The target is an N-acetyltransferase from Campylobacterales.

Target sequence: MIFYDPSIVLTSNHIWPIKAEIQNKYTLYNYIKDAKTYYPNFDIWYFTNVLPSLKDGTKKIITSCDDNNLRGLAILKYNEKKLCHLSVMPPYKNKGYGIKLFKQSFMELETEKPFLTVSEEKLVEFKRIFEYFRFELTDVIDGYYRKGKKEYFYNQI

Starting minibinder sequence: MGFEEYNIPELEYLLKGTQEEIAQYEEGVPKLKKMNSPAAEVIIAELEDAKAAEKDLKRVLKEKRAQ

In silico complex, binder last:
């Protein structure tokens, strides 16, 4: 059983070193599950879309780690040059690791203006970074992922 | 592809969630098209991906239930 479920994790004998959890893409989900707060189908998408896409090479996960800990990760989609997800773990926020992950994403996607969307709540965290990279706001859609909530589109041509 | 690694309860959970996602996208696509929103293309691509996943989830689930 490899799905994250708080009740399963609490009763599970699945014990991994932190490095092995990062290398195991099924358990890596545990570090980004909070995205479901803003994207209700995030778990469905991760397990039915992201993981198969890693195998066929249409998506990639890039990670930033210190010796023993995940600092952050990004999920990339090549054919739209899309930055699907980027997060920095709380102990590593505001230390430049987010900027580094964005730059790594630019290299992988071969663009300095990747397509992305961001929830209205998370935009507060990312707006200064988007201004630094000169990303262009291209659309704002009400109810795209959640009723009554805006999703902000950047760099969509 | 890769769905054979999931057990029947996991497949049922993912299938139900995928079907709900498809229903939501199918409701949203005509609305975005009437608005001439470029986001319509993004939703259509996401819908196509979800339908492909649904097909594979159903196939694997049927195979496992037959065992």
């Amino acid at each position: 059983m490899i799905f994250y479920d708080p009740s399963i994790v609490l009763t599970s004998n699945h014990i991994w070193p932190i490095k092995a959890e990062i290398q195991n893409k099924y358990t890596l989900y545990n570090y980004i599950k909070d995205a479901k707060t803003y994207y209700p189908n995030f778990d469905i998408w991760y397990f039915t879309n992201v993981l198969p896409s890693l195998k066929d090479g249409t998506k990639k996960i890039i990670t930033s780690c210190d010796d023993n800990n995940l600092r952050g990760l990004a999920i990339l989609k090549y054919n739209e040059k899309k930055l699907c997800h980027l997060s920095v773990m709380p102990p590593y926020k505001n230390k430049g690791y987010g900027i580094k992950l964005f730059k790594q994403s630019f290299m992988e996607l071969e663009t300095e203006k990747p397509f992305l969307t961001v929830s209205e709540e998370k935009l507060v965290e990312f707006k200064r970074i988007f201004e630094y990279f000169r990303f262009e706001l291209t659309d704002v859609i009400d109810g795209y992922y959640r009723k009554g909530k805006k999703e902000y589109f950047y760099n969509q041509i | 592809m890769g769905f054979e690694e999931y057990n029947i309860p996991e497949l049922e959970y993912l299938l139900k969630g995928t079907q709900e996602e498809i229903a939501q996208y199918e409701e949203g696509v005509p609305k975005l098209k009437k608005m001439n929103s470029p986001a319509a293309e993004v939703i259509i691509a996401e819908l196509e991906d979800a339908k492909a996943a649904e097909k594979d989830l159903k196939r694997v689930l049927k195979e496992k239930r037959a065992q």

All structures and binding outcomes described here are computed predictions; none has been measured.

Would T18I be a gain or a loss for binding to the target? A predicted loss. In the binder's first helix, Thr18 only grazes target Ile44 and Thr48. Isoleucine rests more fully against Ile44, so the contacts do not explain the decline. The parent sequence, meaning the best design so far, stays unchanged.

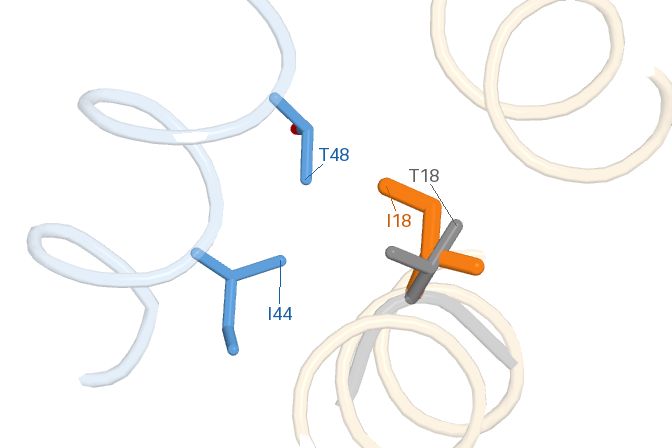
T18I beside target Ile44 and Thr48, with the old side chain gray, the new one orange and target residues blue. In every panel, a dashed line is a polar contact in that particular model; a bond that most other predictions lack is treated as absent in the text.

Does the A45I variant lose affinity for the target? No, it gains predicted affinity. Ala45, in the binder's second helix, brushes target Glu80, and isoleucine also reaches target Lys77. Both contacts are light, though the larger side chain may cover a little more surface. A45I joins the parent sequence.

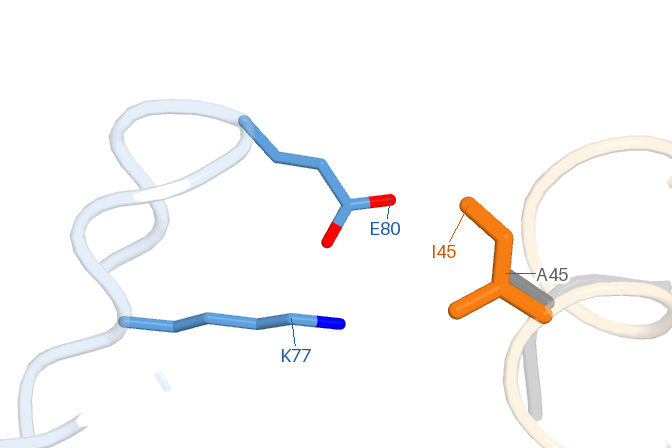
A45I with target Lys77 and Glu80.

Does the variant carrying Y6S and T18Q represent an improvement in binding? No, a large predicted regression. Tyr6, in the binder's opening loop, lies against target Tyr26 and Phe47 and hydrogen-bonds to the Phe47 backbone, while binder Thr18 skims target Ile44 and Thr48. The variant cannot be placed reliably on the target. Losing the aromatic ring is a plausible cause, but the swaps cannot be judged separately, and neither is kept.

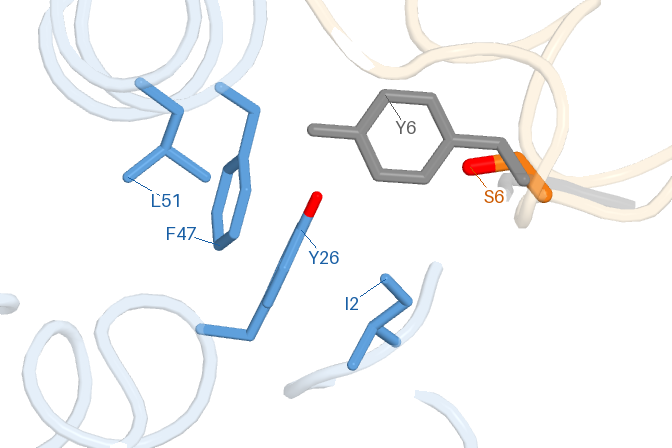
Y6S overlaid on the parent's pose, with target Ile2, Tyr26, Phe47 and Leu51.

Can L14V be regarded as beneficial for engagement of the target? No, it is predicted to be highly detrimental. Leu14, in the binder's first helix, nestles against target Ile44, Phe47 and Thr48. With valine, no dependable bound arrangement emerges, perhaps because the shorter side chain fits this largely nonpolar patch poorly. Leucine stays.

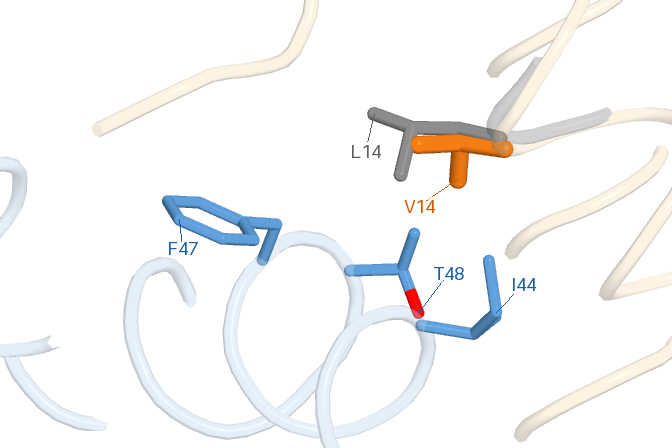
L14V overlaid on the parent's pose, with target Ile44, Phe47 and Thr48.

Does E21D impair binding to the target? Yes, modelled binding is severely impaired. Glu21, in the binder's first helix, leans on target Asn41. Aspartate keeps the charge and is just one carbon shorter, yet the variant's placement becomes uncertain. The original contact does not explain so large an effect, and the swap is dropped.

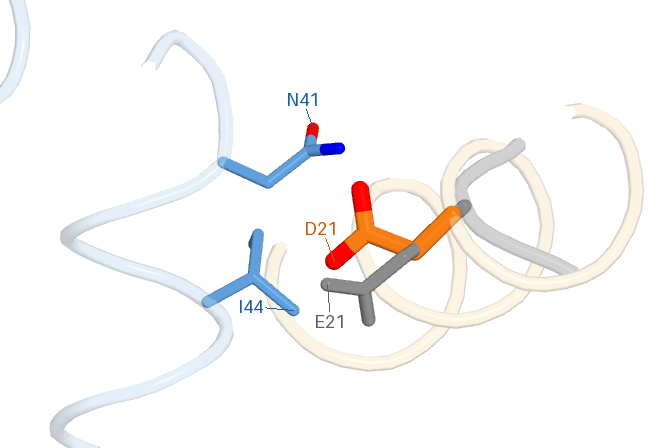
E21D overlaid on the parent's pose, with target Asn41 and Ile44.

True or false: Y13K makes the design a weaker binder. True, it is predicted to become much weaker. Tyr13, in the binder's first helix, sits against target Met1, Asp43 and Ile44 and hydrogen-bonds to target Lys36 and Asp43. Lysine retains only a glancing contact with Ile44, suggesting that a positive charge near Asp43 cannot replace the ring and its hydroxyl. Tyrosine stays.

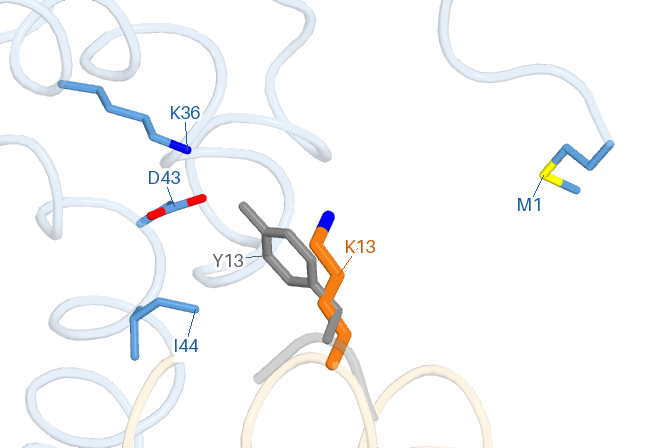
Y13K with target Met1, Lys36, Asp43 and Ile44.

Would K31R together with P38K be a gain or a loss for binding? A predicted gain. In the binder's first helix, Lys31 has no consistent partner, whereas arginine hydrogen-bonds to the backbone of target Asp142. In its second helix, Lys38 preserves proline's packing and backbone hydrogen bond with target Gln156, while also meeting target Ile157 and hydrogen-bonding to its backbone. Either swap or both may be responsible, and both enter the parent sequence.

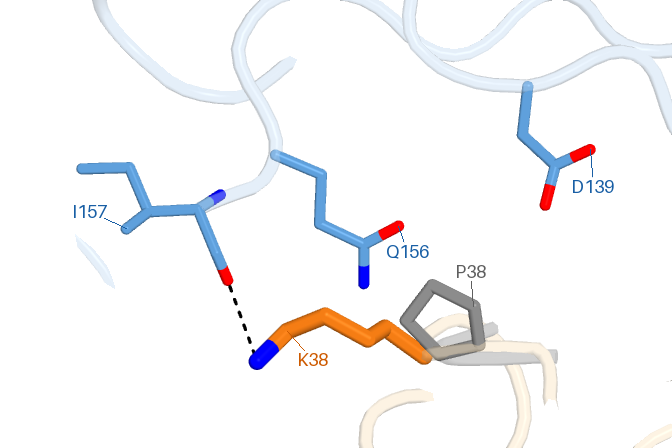
P38K with target Asp139, Gln156 and Ile157.

Does the T18D variant lose affinity for the target? Yes, much of its predicted affinity is lost. Binder Thr18 lightly meets target Ile44 and Thr48; aspartate grazes only Ile44. Hydrogen bonds from binder Gln24 to target Asn41 and from binder Ser37 to target Asp139 also disappear. A charge beside nonpolar Ile44 may unsettle the wider interface, and threonine is retained.

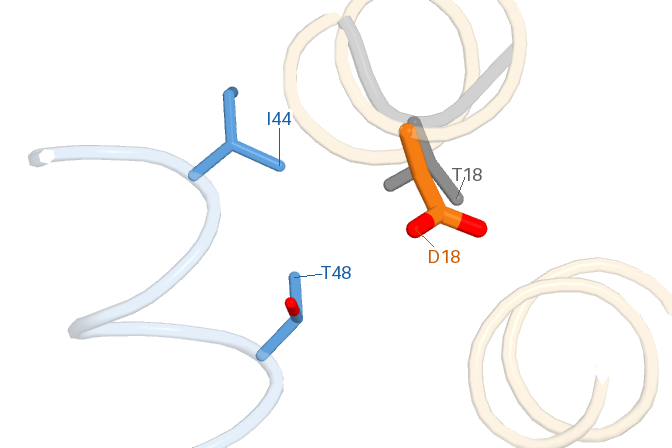
T18D with target Ile44 and Thr48.

Does the D49A variant represent an improvement in binding? No, a computed regression. Asp49, in the binder's second helix, brushes target Asn49 and Lys77. Alanine no longer reaches Lys77, and binder Ser37 loses its hydrogen bond to target Asp139. The aspartate, which stays, may supply a useful attraction to that lysine.

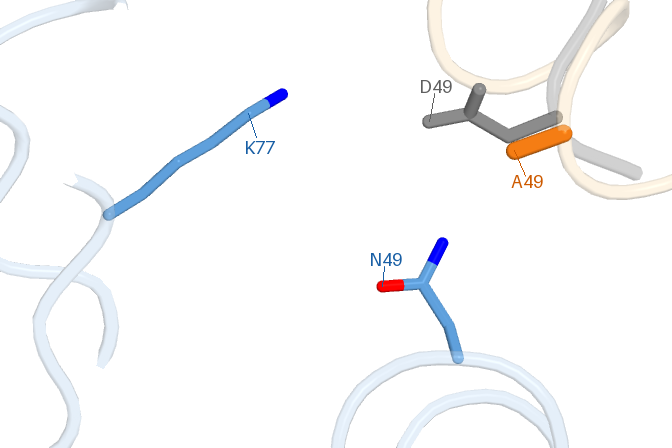
D49A with target Asn49 and Lys77.

Can E21D combined with E46D be regarded as beneficial for engagement of the target? No, the pair is predicted to be of little consequence. Binder Asp21 keeps glutamate's packing against target Asn41 and adds a hydrogen bond to it. In the second helix, binder position 46 trades faint contacts with target Trp45, Lys77 and Lys82 for a faint contact with target Tyr144. The backbone of binder Gly17 now bonds to Asn41, while binder Gln24 switches from Asn41 to the Tyr144 backbone.

E21D fares much better here than alone, but the parent sequence has also changed, so E46D cannot be credited with a rescue. Neither swap is kept.

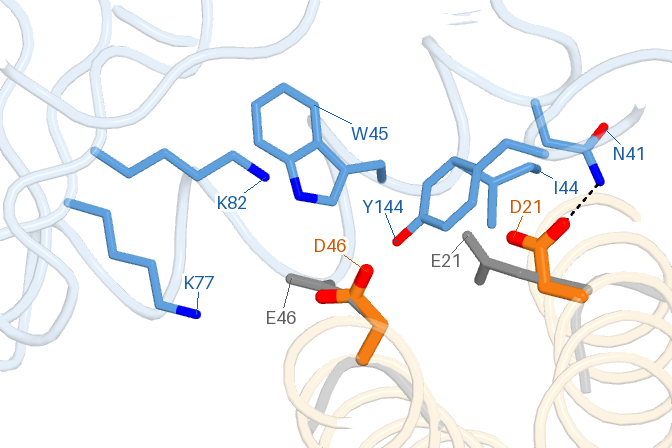
E21D and E46D with target Asn41, Ile44, Trp45, Lys77, Lys82 and Tyr144.

Do F3S and R31I together impair binding? Yes, predicted binding is badly impaired. In the parent sequence, loop residue Phe3 covers target Thr48 and Pro52, and Arg31 bonds to the backbone of target Asp142. The variant has no trustworthy placement. Serine offers little nonpolar surface and isoleucine's side chain cannot hydrogen-bond, so either could contribute. Both are discarded.

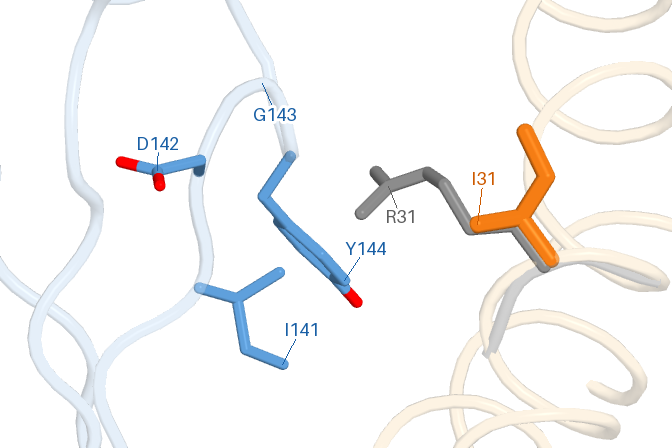
R31I overlaid on the parent's pose, with target Ile141, Asp142, Gly143 and Tyr144.

True or false: F3M makes the design a weaker binder. False; its computed binding barely shifts. Methionine keeps phenylalanine's contact with target Thr48 but gives up target Pro52. Elsewhere, changes run both ways: for example, binder Val42 gains packing with target Phe153, while binder Glu5 loses its hydrogen bond to target Tyr26. Another sizeable nonpolar side chain seems acceptable here, but the parent sequence keeps phenylalanine.

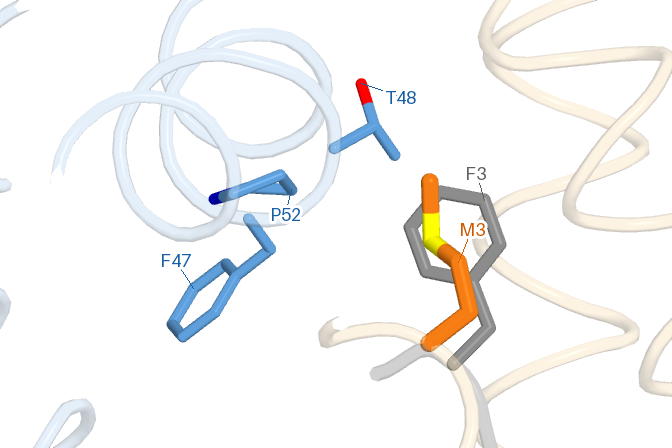
F3M with target Phe47, Thr48 and Pro52.

Would L14T be a gain or a loss for binding? A large predicted loss. Binder Leu14 fits against target Ile44, Phe47 and Thr48, whereas threonine leaves the bound arrangement in doubt. Shaped like valine but more polar, it probably shares valine's lack of reach. The swap is rejected.

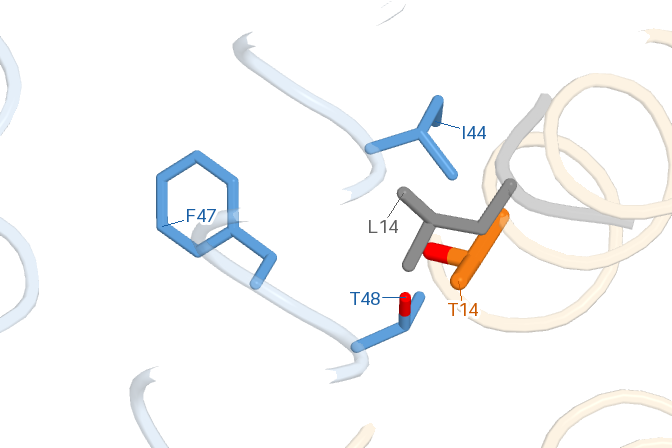
L14T with target Ile44, Phe47 and Thr48.

Does the L14Q variant lose affinity for the target? Yes, expected affinity falls steeply, again without a reliable model of the complex. Glutamine is long enough to stand in for leucine but would bring a polar amide to the patch around target Phe47. Taken together, the swaps at binder position 14 suggest that both shape and nonpolar character matter. Leucine remains.

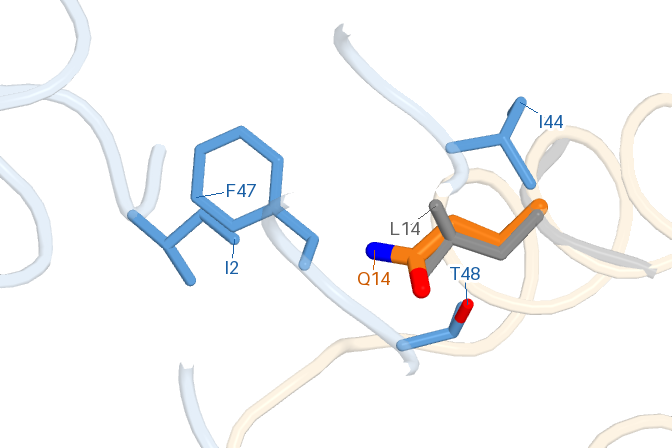
L14Q overlaid on the parent's pose, with target Ile2, Ile44, Phe47 and Thr48.

Does the variant carrying Y6E and L32F represent an improvement in binding? No, a modelled regression. Binder Glu6 forms a salt bridge with target Lys25 in place of tyrosine's contacts with target Tyr26 and Phe47. In the binder's first helix, Phe32 lies against target Ile141 and Tyr144, as leucine does. Among other shifts, binder Leu14 loses its packing with target Ile44. The missing tyrosine may be the greater cost, but this variant does not isolate it. Neither swap is kept.

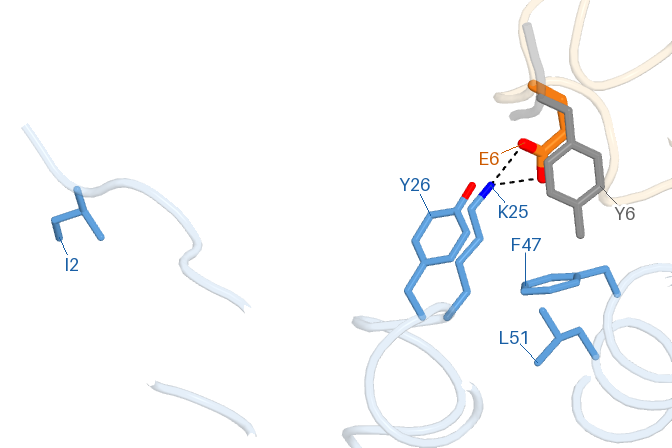
Y6E with target Ile2, Lys25, Tyr26, Phe47 and Leu51.

Does G17N impair binding to the target? Yes, computed binding is greatly impaired. Gly17, in the binder's first helix, just skims target Ile44, while asparagine presses against it. New contacts appear elsewhere, but binder Tyr13 loses its packing with target Asp43, and binder Gln24 and Ser37 lose their hydrogen bonds to target Asn41 and Asp139, respectively. A side chain here may push the helix out of position. Glycine stays.

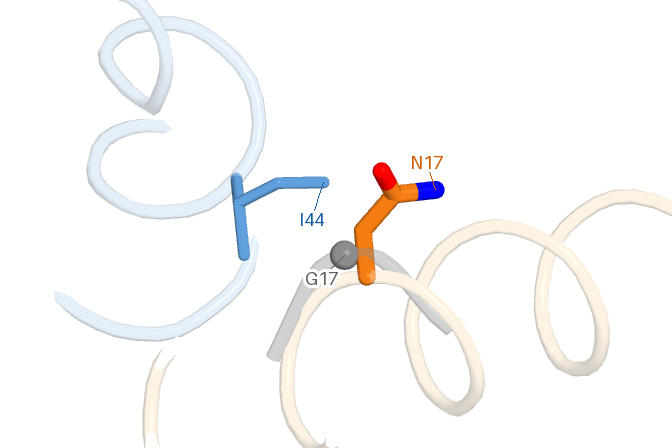
G17N with target Ile44.

Can G28L be regarded as beneficial for engagement of the target? Yes, it is predicted to be beneficial. Gly28, in the binder's first helix, makes no lasting contact, whereas leucine settles against target Tyr144. Meanwhile, binder Tyr6 shifts from target Tyr26 to Lys25, and binder Glu10 replaces Glu5 in hydrogen-bonding to Tyr26. Leucine probably fills a gap beside the Tyr144 ring and may also steady the helix. G28L joins the parent sequence.

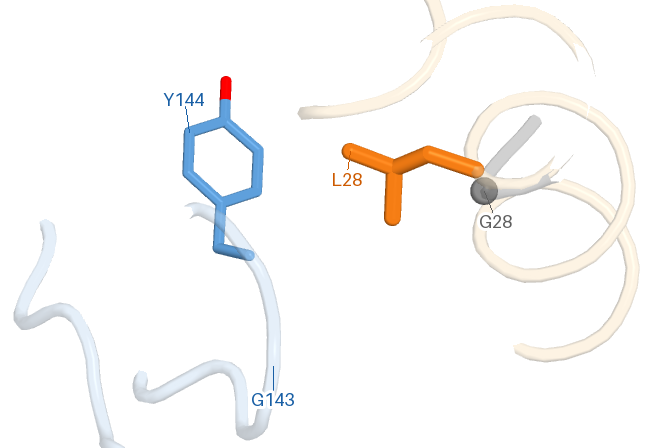
G28L with target Gly143 and Tyr144.

True or false: I45K makes the design a weaker binder. False; its predicted binding hardly moves. Binder Ile45 grazes target Lys77 and Glu80, and lysine grazes only Glu80, forming no salt bridge despite the opposite charge. This position seems to tolerate quite different chemistry. Isoleucine is retained.

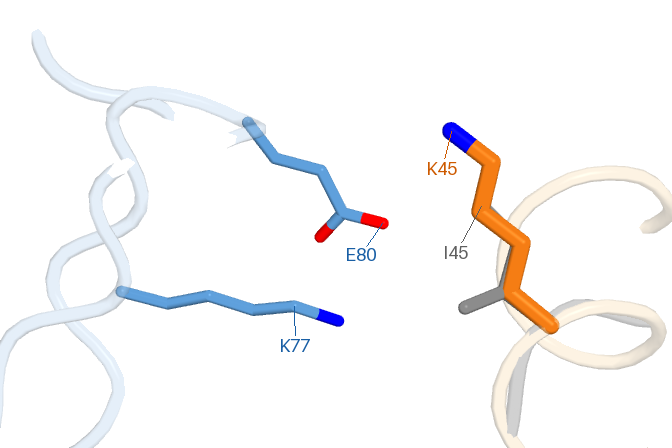
I45K with target Lys77 and Glu80.

The best design overall carries G28L, K31R, P38K and A45I. It is predicted to bind far better than the starting design, and its interface is modelled with confidence.

Final sequence: MGFEEYNIPELEYLLKGTQEEIAQYEELVPRLKKMNSKAAEVIIIELEDAKAAEKDLKRVLKEKRAQ

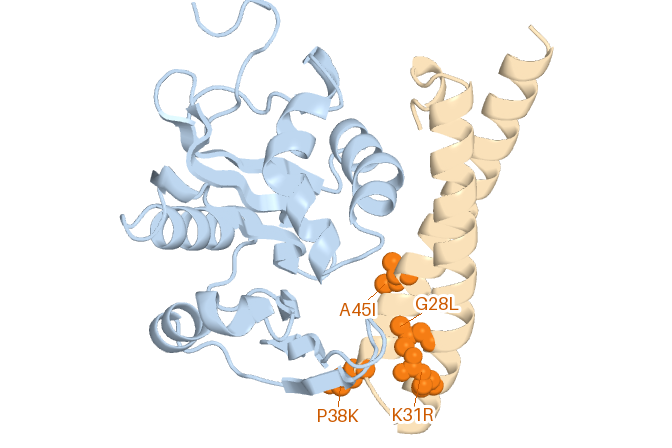
The whole final complex, with the target pale blue, the binder pale orange and side chains that differ from the start shown as orange spheres.

Against this target, the predictions favor a binder anchored by Leu14 and Tyr13 on the target helix spanning Asp43 to Thr48. Leucine supplies a nonpolar fit, and tyrosine both packing and hydrogen bonding. Nearby on the binder, they favor keeping Gly17 and Thr18, a sizeable nonpolar residue at position 3 and, judging only from paired swaps, Tyr6. Glutamate is the safer choice at binder position 21.

Around target Ile141 to Tyr144, the predictions favor leucine at binder position 28, alongside the existing Leu32. Binder Arg31 and Lys38, supported as a pair, offer long hydrogen-bond donors to the target's backbone. Near target Lys77 and Glu80, the binder does well with Asp49 and with either isoleucine or lysine at position 45.

The binder changes predicted to be most harmful, and so the ones to avoid, are a shorter or polar residue at position 14, lysine at 13, the added bulk of asparagine at 17 and a negative charge at 18.